Nanobody variants against a helical site on a plasmid stabilization protein

A helical surface that mixes acidic, basic and nonpolar side chains poses an awkward chemical problem: a binder must cover the nonpolar patches without burying the neighbouring charges unpaired. The plasmid stabilization system protein from Planctomycetota presented such a site. All structures and outcomes described here were computed, and none was tested experimentally.

The target sequence was: MAEVVYAPEADDDLESIVGYIARDKPTAAREWLLKLRETCETIATQSGVGEERKGFGIPGCSSFSVGQYVVFFRPIEGGIEVSRVIHGSRDM

The starting nanobody was: EVQLLESGGGEVQPGGSLRLSCAASGFTFSDAAMSWYRQAPGKQREWVSVIYRKGSTEYAESVKGRFTISRDNAKNTLYLQMSSLRAEDTAVYYCAKLAIEDVMFDWYWGQGTLVTVKP

Modelled complex:
């Protein structure tokens, strides 16, 4: 079973994003979170998926998008570790 | 079990101040973002403020500059200092915690504390 591990910073990112969307659009927040989790699980089972992002400053870091957010991750033994989730149109 | 208990509500004159408290238990308080919401009669519940586990804060535009959210992790307590109160601030105020579990999330709410601003 492939593993998805979330770094503390990624957990904070998720809590912030879900909380922000859910203030006005709780159904959209649920759909976004479900899509993010499902995509991470799929990526964890399919090594090599995603775009390598050398400019992020973390060697071996890759990314994929869910809606307007970019998920940064790296491979780990047995799966992936999600390092950050950042809005694609903002420099956060 | 997550439990949130608000206190400190009451009647106050316009321009007055109140400090609300929320006693929290059933989770690791220092690891959670905590929020205040309010619900005026006949209106939908609205977000007021949030404080994140590392201490950063956000405020609804309608309360910015007048309300201050804070936390005391040693006492598992969330605060809302309200100043320059207006009639439009009259509402039941709720302490809230977002819980994310796998692919789901939900809000935990306290019972609420009533703030009434009367001339």
């Amino acid at each position: 079973m492939a593993e998805v591990v979330y770094a503390p910073e990624a957990d904070d990112d998720l809590e912030s994003i879900v909380g922000y969307i859910a203030r006005d659009k709780p159904t959209a927040a649920r759909e976004w979170l479900l899509k993010l989790r499902e995509t991470c699980e799929t990526i964890a089972t399919q090594s090599g998926v995603g775009e390598e992002r050398k400019g992020f400053g973390i060697p071996g870091c890759s990314s994929f998008s869910v809606g307007q957010y970019v998920v940064f991750f790296r491979p780990i033994e047995g799966g992936i570790e999600v390092s950050r989730v950042i809005h694609g149109s903002r420099d956060m | 079990e997550v439990q949130l208990l608000e206190s400190g509500g009451g009647e106050v004159q316009p321009g007055g101040s109140l400090r609300l408290s929320c006693a929290a238990s059933g989770f690791t308080f220092s690891d959670a973002a905590m929020s205040w919401y309010r619900q005026a009669p006949g209106k939908q519940r609205e977000w007021v403020s949030v404080i994140y586990r590392k201490g950063s804060t956000e405020y609804a535009e309608s309360v910015k500059g007048r309300f201050t959210i804070s936390r005391d992790n040693a006492k598992n307590t969330l605060y809302l200092q309200m100043s320059s109160l207006r009639a439009e601030d009259t509402a039941v105020y709720y302490c809230a915690k977002l819980a994310i579990e796998d692919v789901m999330f939900d809000w935990y709410w306290g019972q609420g504390t009533l703030v009434t601003v009367k001339p």

Residues were numbered sequentially along each chain, not by an antibody scheme. Each variant was compared with the reference, the best design up to that point. The first reference was the starting nanobody, which could not be placed reliably on the target.

The first variant changed glutamate 58 to tryptophan in CDR2. Predicted affinity decreased, and with neither design reliably placed, no contact could explain why.

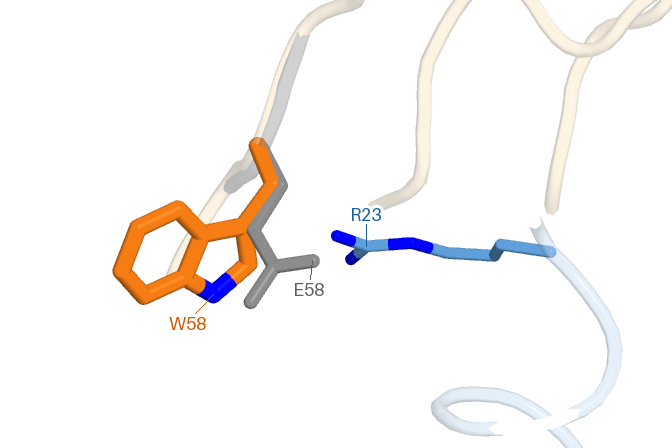
Glutamate 58 to tryptophan near target Arg23, with the old binder laid onto the new pose; the old side chain is gray, the new one orange and the target's residues blue. Dashes in these pictures mark polar contacts in a single prediction; some don't hold up in repeat predictions, and the text doesn't count them.

In CDR3, leucine 98 to asparagine was paired with aspartate 102 to serine. Together they decreased predicted affinity. The pose stayed uncertain, and their effects could not be separated.

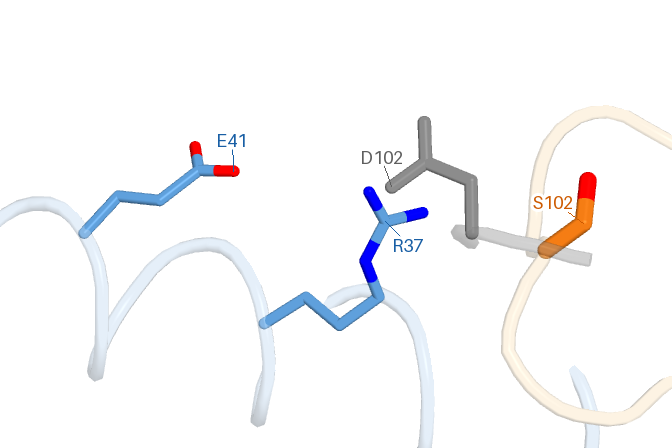
Aspartate 102 to serine, beside target Arg37 and Glu41.

Aspartate 102 to asparagine removed a charge while preserving shape. Predicted affinity was essentially unchanged, and the pose remained unresolved.

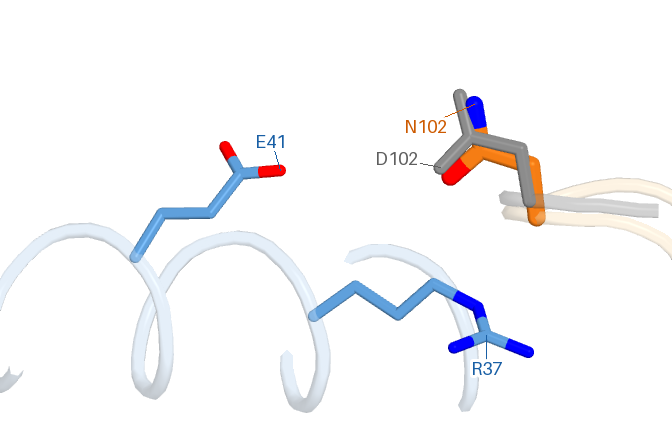
Aspartate 102 to asparagine, beside target Arg37 and Glu41.

Leucine 98 to valine shortened a nonpolar side chain. Predicted affinity decreased, again without a dependable structure to interpret.

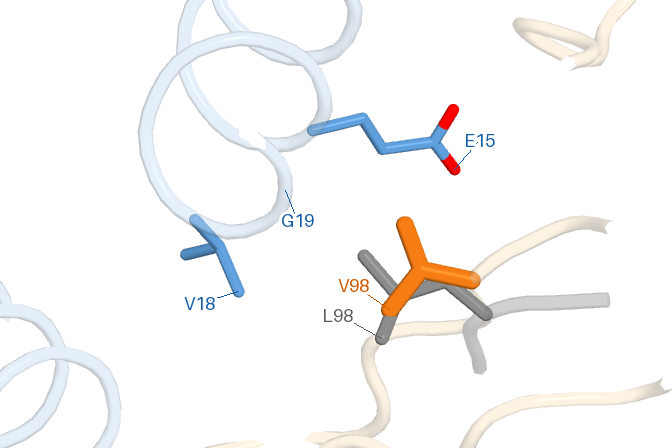
Leucine 98 to valine, near target Glu15, Val18 and Gly19.

Further along CDR3, phenylalanine 105 to leucine replaced a ring whose contacts were unknown. Predicted affinity increased, and this variant became the reference. The binder now adopted a defined pose, although Leu105 only grazed target Val18 and Arg30. The smaller residue may have let the loop settle more easily.

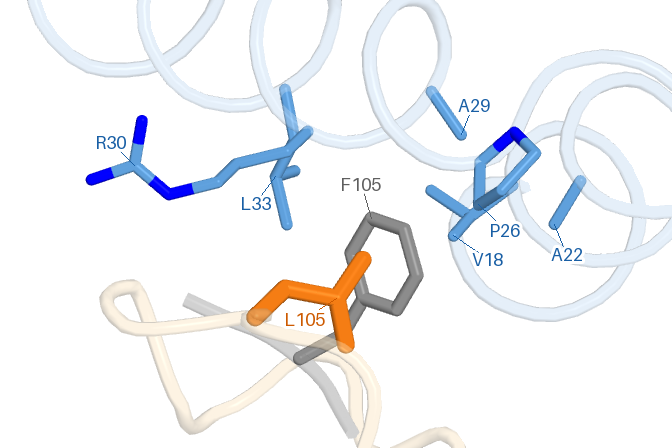
Phenylalanine 105 to leucine, with target residues including Val18, Arg30 and Leu33.

Tryptophan 107 to isoleucine removed a CDR3 ring that lay against target Ala22 and Pro26. Predicted affinity held steady, and the mutation was not kept. Ile107 reached only Pro26, but new packing by binder Val103 and Met104 may have offset losses here and elsewhere.

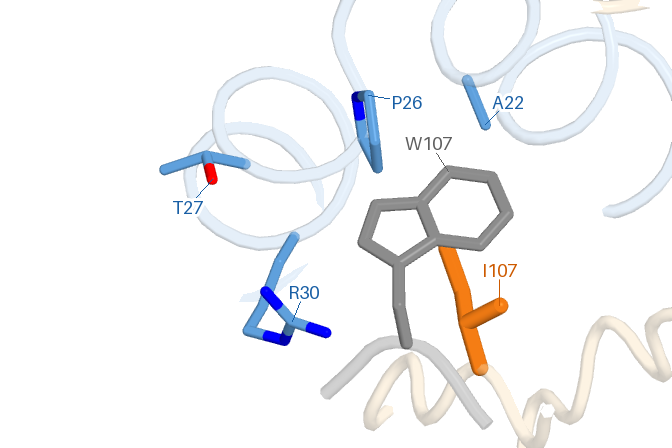
Tryptophan 107 to isoleucine, near target Ala22, Pro26, Thr27 and Arg30.

Leucine 105 to proline altered the residue that brushed target Val18 and Arg30. A large increase in predicted affinity made this the reference. Pro105 nestled against target Leu33, Leu34 and Arg37, and its backbone hydrogen-bonded to Arg30. The backbone of binder Asp102 also gained a hydrogen bond to target Arg37. Proline restricts backbone rotation, so it probably held CDR3 in a shape that presented carbonyl groups to both arginines.

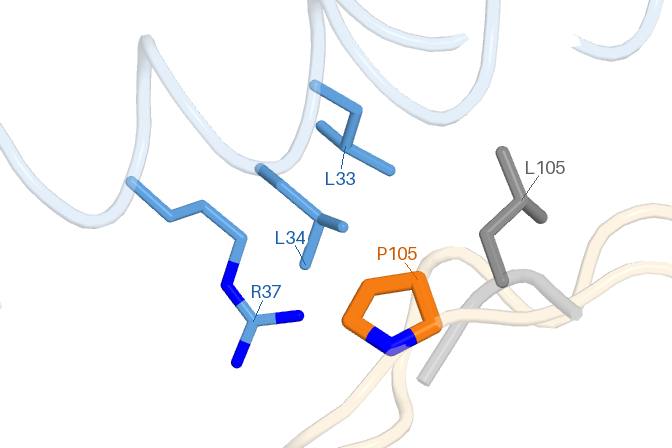
Leucine 105 to proline beside target Leu33, Leu34 and Arg37, with the old binder laid onto the new pose.

The next variant combined arginine 53 to phenylalanine in CDR2 with isoleucine 100 to leucine in CDR3. Arg53 had formed salt bridges with target Asp12 and Glu15, while Ile100 had touched target Val18 and Leu33. Predicted affinity decreased sharply, and the binder could no longer be placed with confidence. Losing a positive charge beside an acidic patch was a plausible cause, though neither mutation was tested alone.

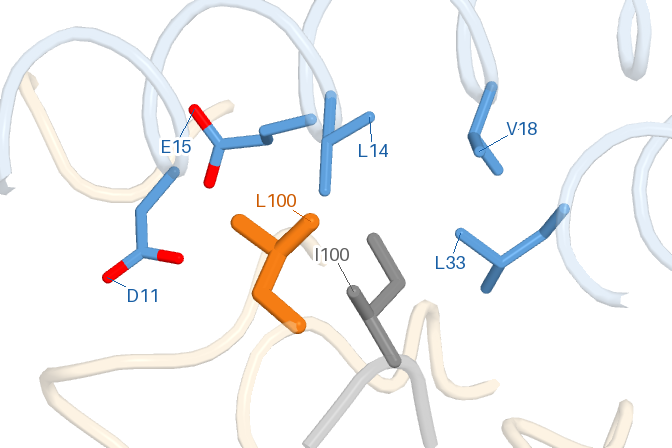
Isoleucine 100 to leucine near target Glu15, Val18 and Leu33, with the variant laid onto the earlier pose.

Tryptophan 107 to isoleucine was then examined with Pro105 present. Here the tryptophan contacted target Ala22, Pro26 and Arg30 and hydrogen-bonded to the Pro26 backbone. Predicted affinity decreased. Of these contacts, isoleucine kept only the packing on Pro26. Its side chain cannot donate a hydrogen bond, and the ring had made none in the Leu105 design, which may explain why the same mutation was tolerated there.

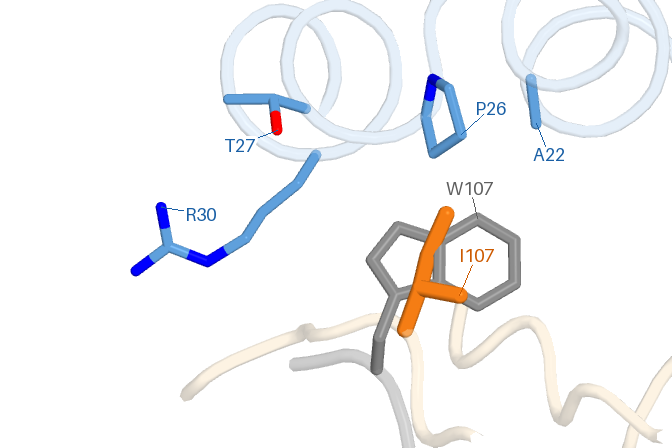
Tryptophan 107 to isoleucine, shown with target Ala22, Pro26, Thr27 and Arg30.

Alanine 33 to methionine in CDR1 came with serine 56 to arginine in CDR2. Ala33 had touched target Glu15, whereas Ser56 had no consistent partner. Predicted affinity increased, and both mutations entered the reference. Met33 extended across target Glu15 and Gly19, and Arg56 hydrogen-bonded to target Ser16. Glycine leaves room on a helix that methionine may have filled, but either mutation could have supplied the gain.

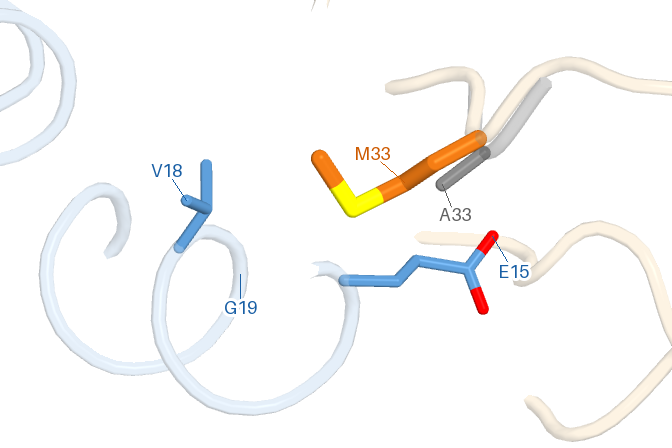
Alanine 33 to methionine, beside target Glu15, Val18 and Gly19.

Proline 105 to phenylalanine restored the starting residue where proline lay against target Leu33, Leu34 and Arg37. The result was a decrease in predicted affinity. Phenylalanine reached all three and kept the backbone bond to target Arg30, yet binder Asp102 and Val103 lost their backbone bonds to target Arg37. This suggested that proline contributed more through loop shape than through contact area.

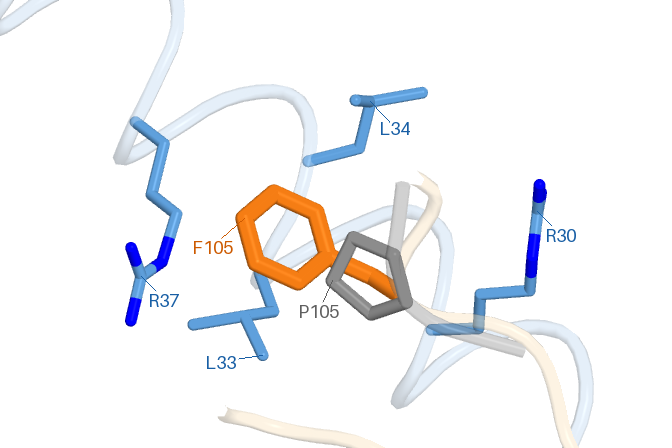
Proline 105 to phenylalanine, among target Arg30, Leu33, Leu34 and Arg37.

Methionine 104 to isoleucine was combined with tryptophan 107 to isoleucine. Met104 had no persistent contact, while Trp107 rested on target Ala22 and Pro26 and bonded to the latter's backbone. Predicted affinity decreased for the pair. Ile104 found no partner, and Ile107 retained only packing on Pro26, consistent with the earlier cost of removing the ring.

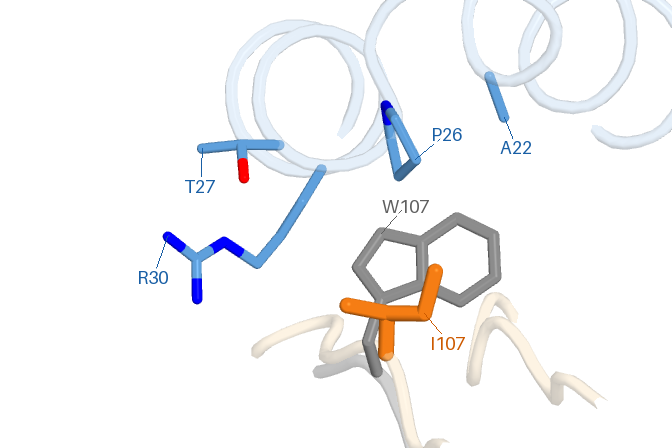
Tryptophan 107 to isoleucine in the double variant, near target Ala22, Pro26 and Arg30.

Another pairing joined methionine 104 to isoleucine with proline 105 to phenylalanine, changing both the unengaged residue and its neighbour on target Leu33, Leu34 and Arg37. Predicted affinity decreased greatly. Ile104 made no lasting contact, and Phe105 kept only the backbone bond to target Arg30. The loss exceeded that from phenylalanine alone, perhaps because an adjacent branched residue made the ring harder to accommodate.

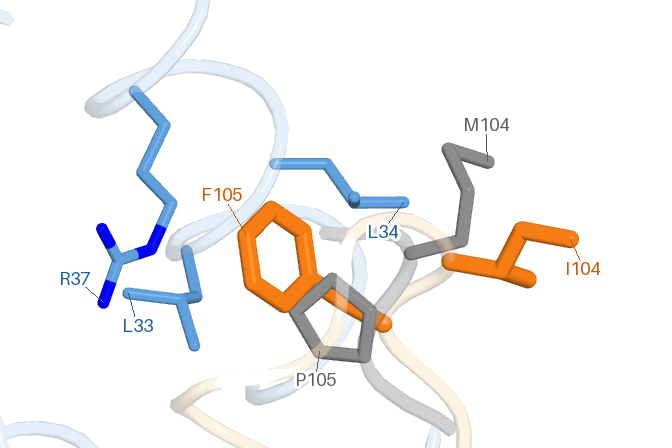
Proline 105 to phenylalanine and methionine 104 to isoleucine, near target Leu33, Leu34 and Arg37.

Methionine 33 to asparagine accompanied valine 103 to tryptophan. Met33 had covered target Glu15 and Gly19, and the Val103 backbone had bonded to target Arg37. A large decrease in predicted affinity followed. Trp103 reached target Tyr6, Leu14, Leu33 and Arg37, but the binder shifted, Asn33 made only glancing contact, and framework Tyr37 lost its hold on target Ala22 and Pro26. The new packing apparently could not repay the disruption, which either mutation might have caused.

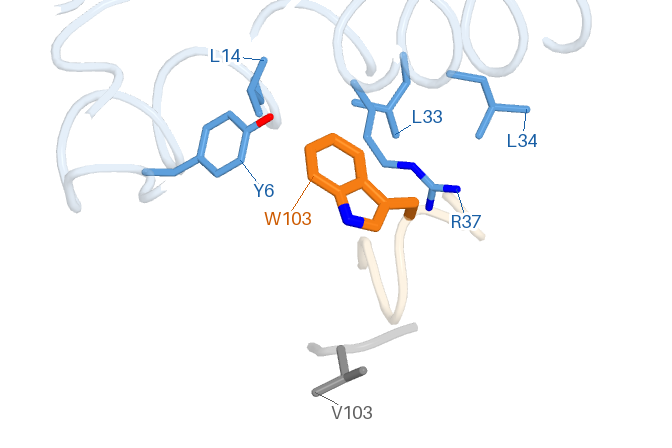
Valine 103 to tryptophan near target Tyr6, Leu14, Leu33 and Arg37, with the old binder laid onto the new pose.

Aspartate 106 to tryptophan replaced a CDR3 residue that formed a salt bridge with target Arg30. Predicted affinity decreased steeply. The ring lay against target Pro26 and Arg30, while binder Tyr37, Tyr52 and Arg53 each lost a contact. Removal of the charge pair and the added bulk probably both contributed.

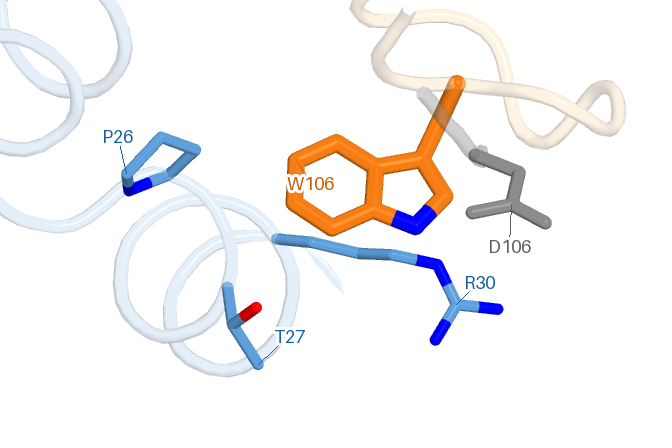
Aspartate 106 to tryptophan, beside target Pro26, Thr27 and Arg30.

Methionine 104 to isoleucine was also made alone, at a position with no regular target partner. Predicted affinity stayed about the same, and the reference was retained. Ile104 merely skimmed target Arg30 and Leu34, suggesting that this side chain mattered little while Pro105 was present.

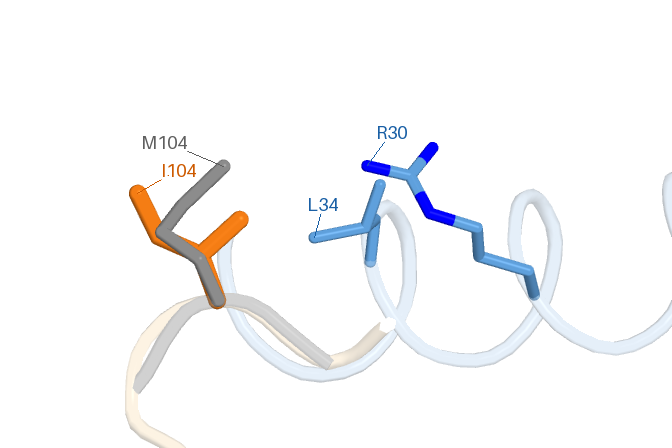
Methionine 104 to isoleucine, near target Arg30 and Leu34.

The best design overall carried alanine 33 to methionine, serine 56 to arginine and phenylalanine 105 to proline. It had a confidently modelled interface and far higher predicted affinity than the start.

Its sequence was: EVQLLESGGGEVQPGGSLRLSCAASGFTFSDAMMSWYRQAPGKQREWVSVIYRKGRTEYAESVKGRFTISRDNAKNTLYLQMSSLRAEDTAVYYCAKLAIEDVMPDWYWGQGTLVTVKP

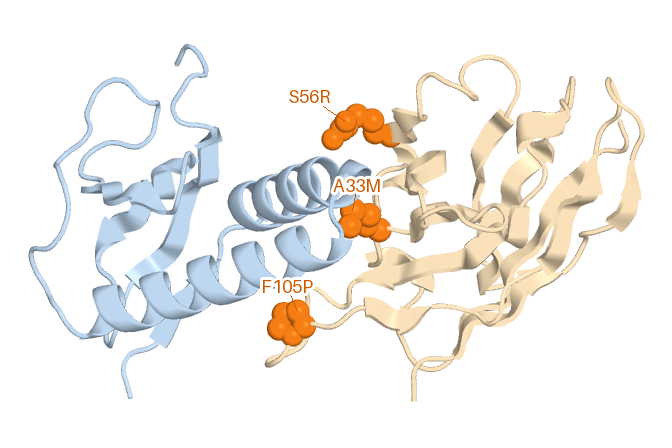
The final complex, with the target pale blue, the binder pale orange and the side chains that differ from the start as orange spheres.

Taken together, the predictions favored a binder that matched each charged region and fitted closely between them. Binder Arg53 and Lys54 paired with target Asp12, while binder Glu58 and Asp106 met target Arg23 and Arg30, respectively, and Arg56 offered a hydrogen bond to target Ser16. The nonpolar Met33, Leu98 and Ile100, with Tyr52, covered the surface around target Val18 and Gly19. The aromatic Tyr37 and Trp107 combined packing with hydrogen bonds to the target backbone at Ala22 and Pro26, and framework Trp47 lay on target Arg23.

The clearest preference was for proline at binder position 105, against target Leu33 and Leu34, in a loop whose backbone engaged target Arg30 and Arg37. The predictions disfavored phenylalanine or leucine in its place, valine at binder position 98, tryptophan in place of the acids at 58 and 106, and loss of Trp107 once it was hydrogen-bonded. Extra bulk brought no predicted benefit where it came at the expense of these polar contacts.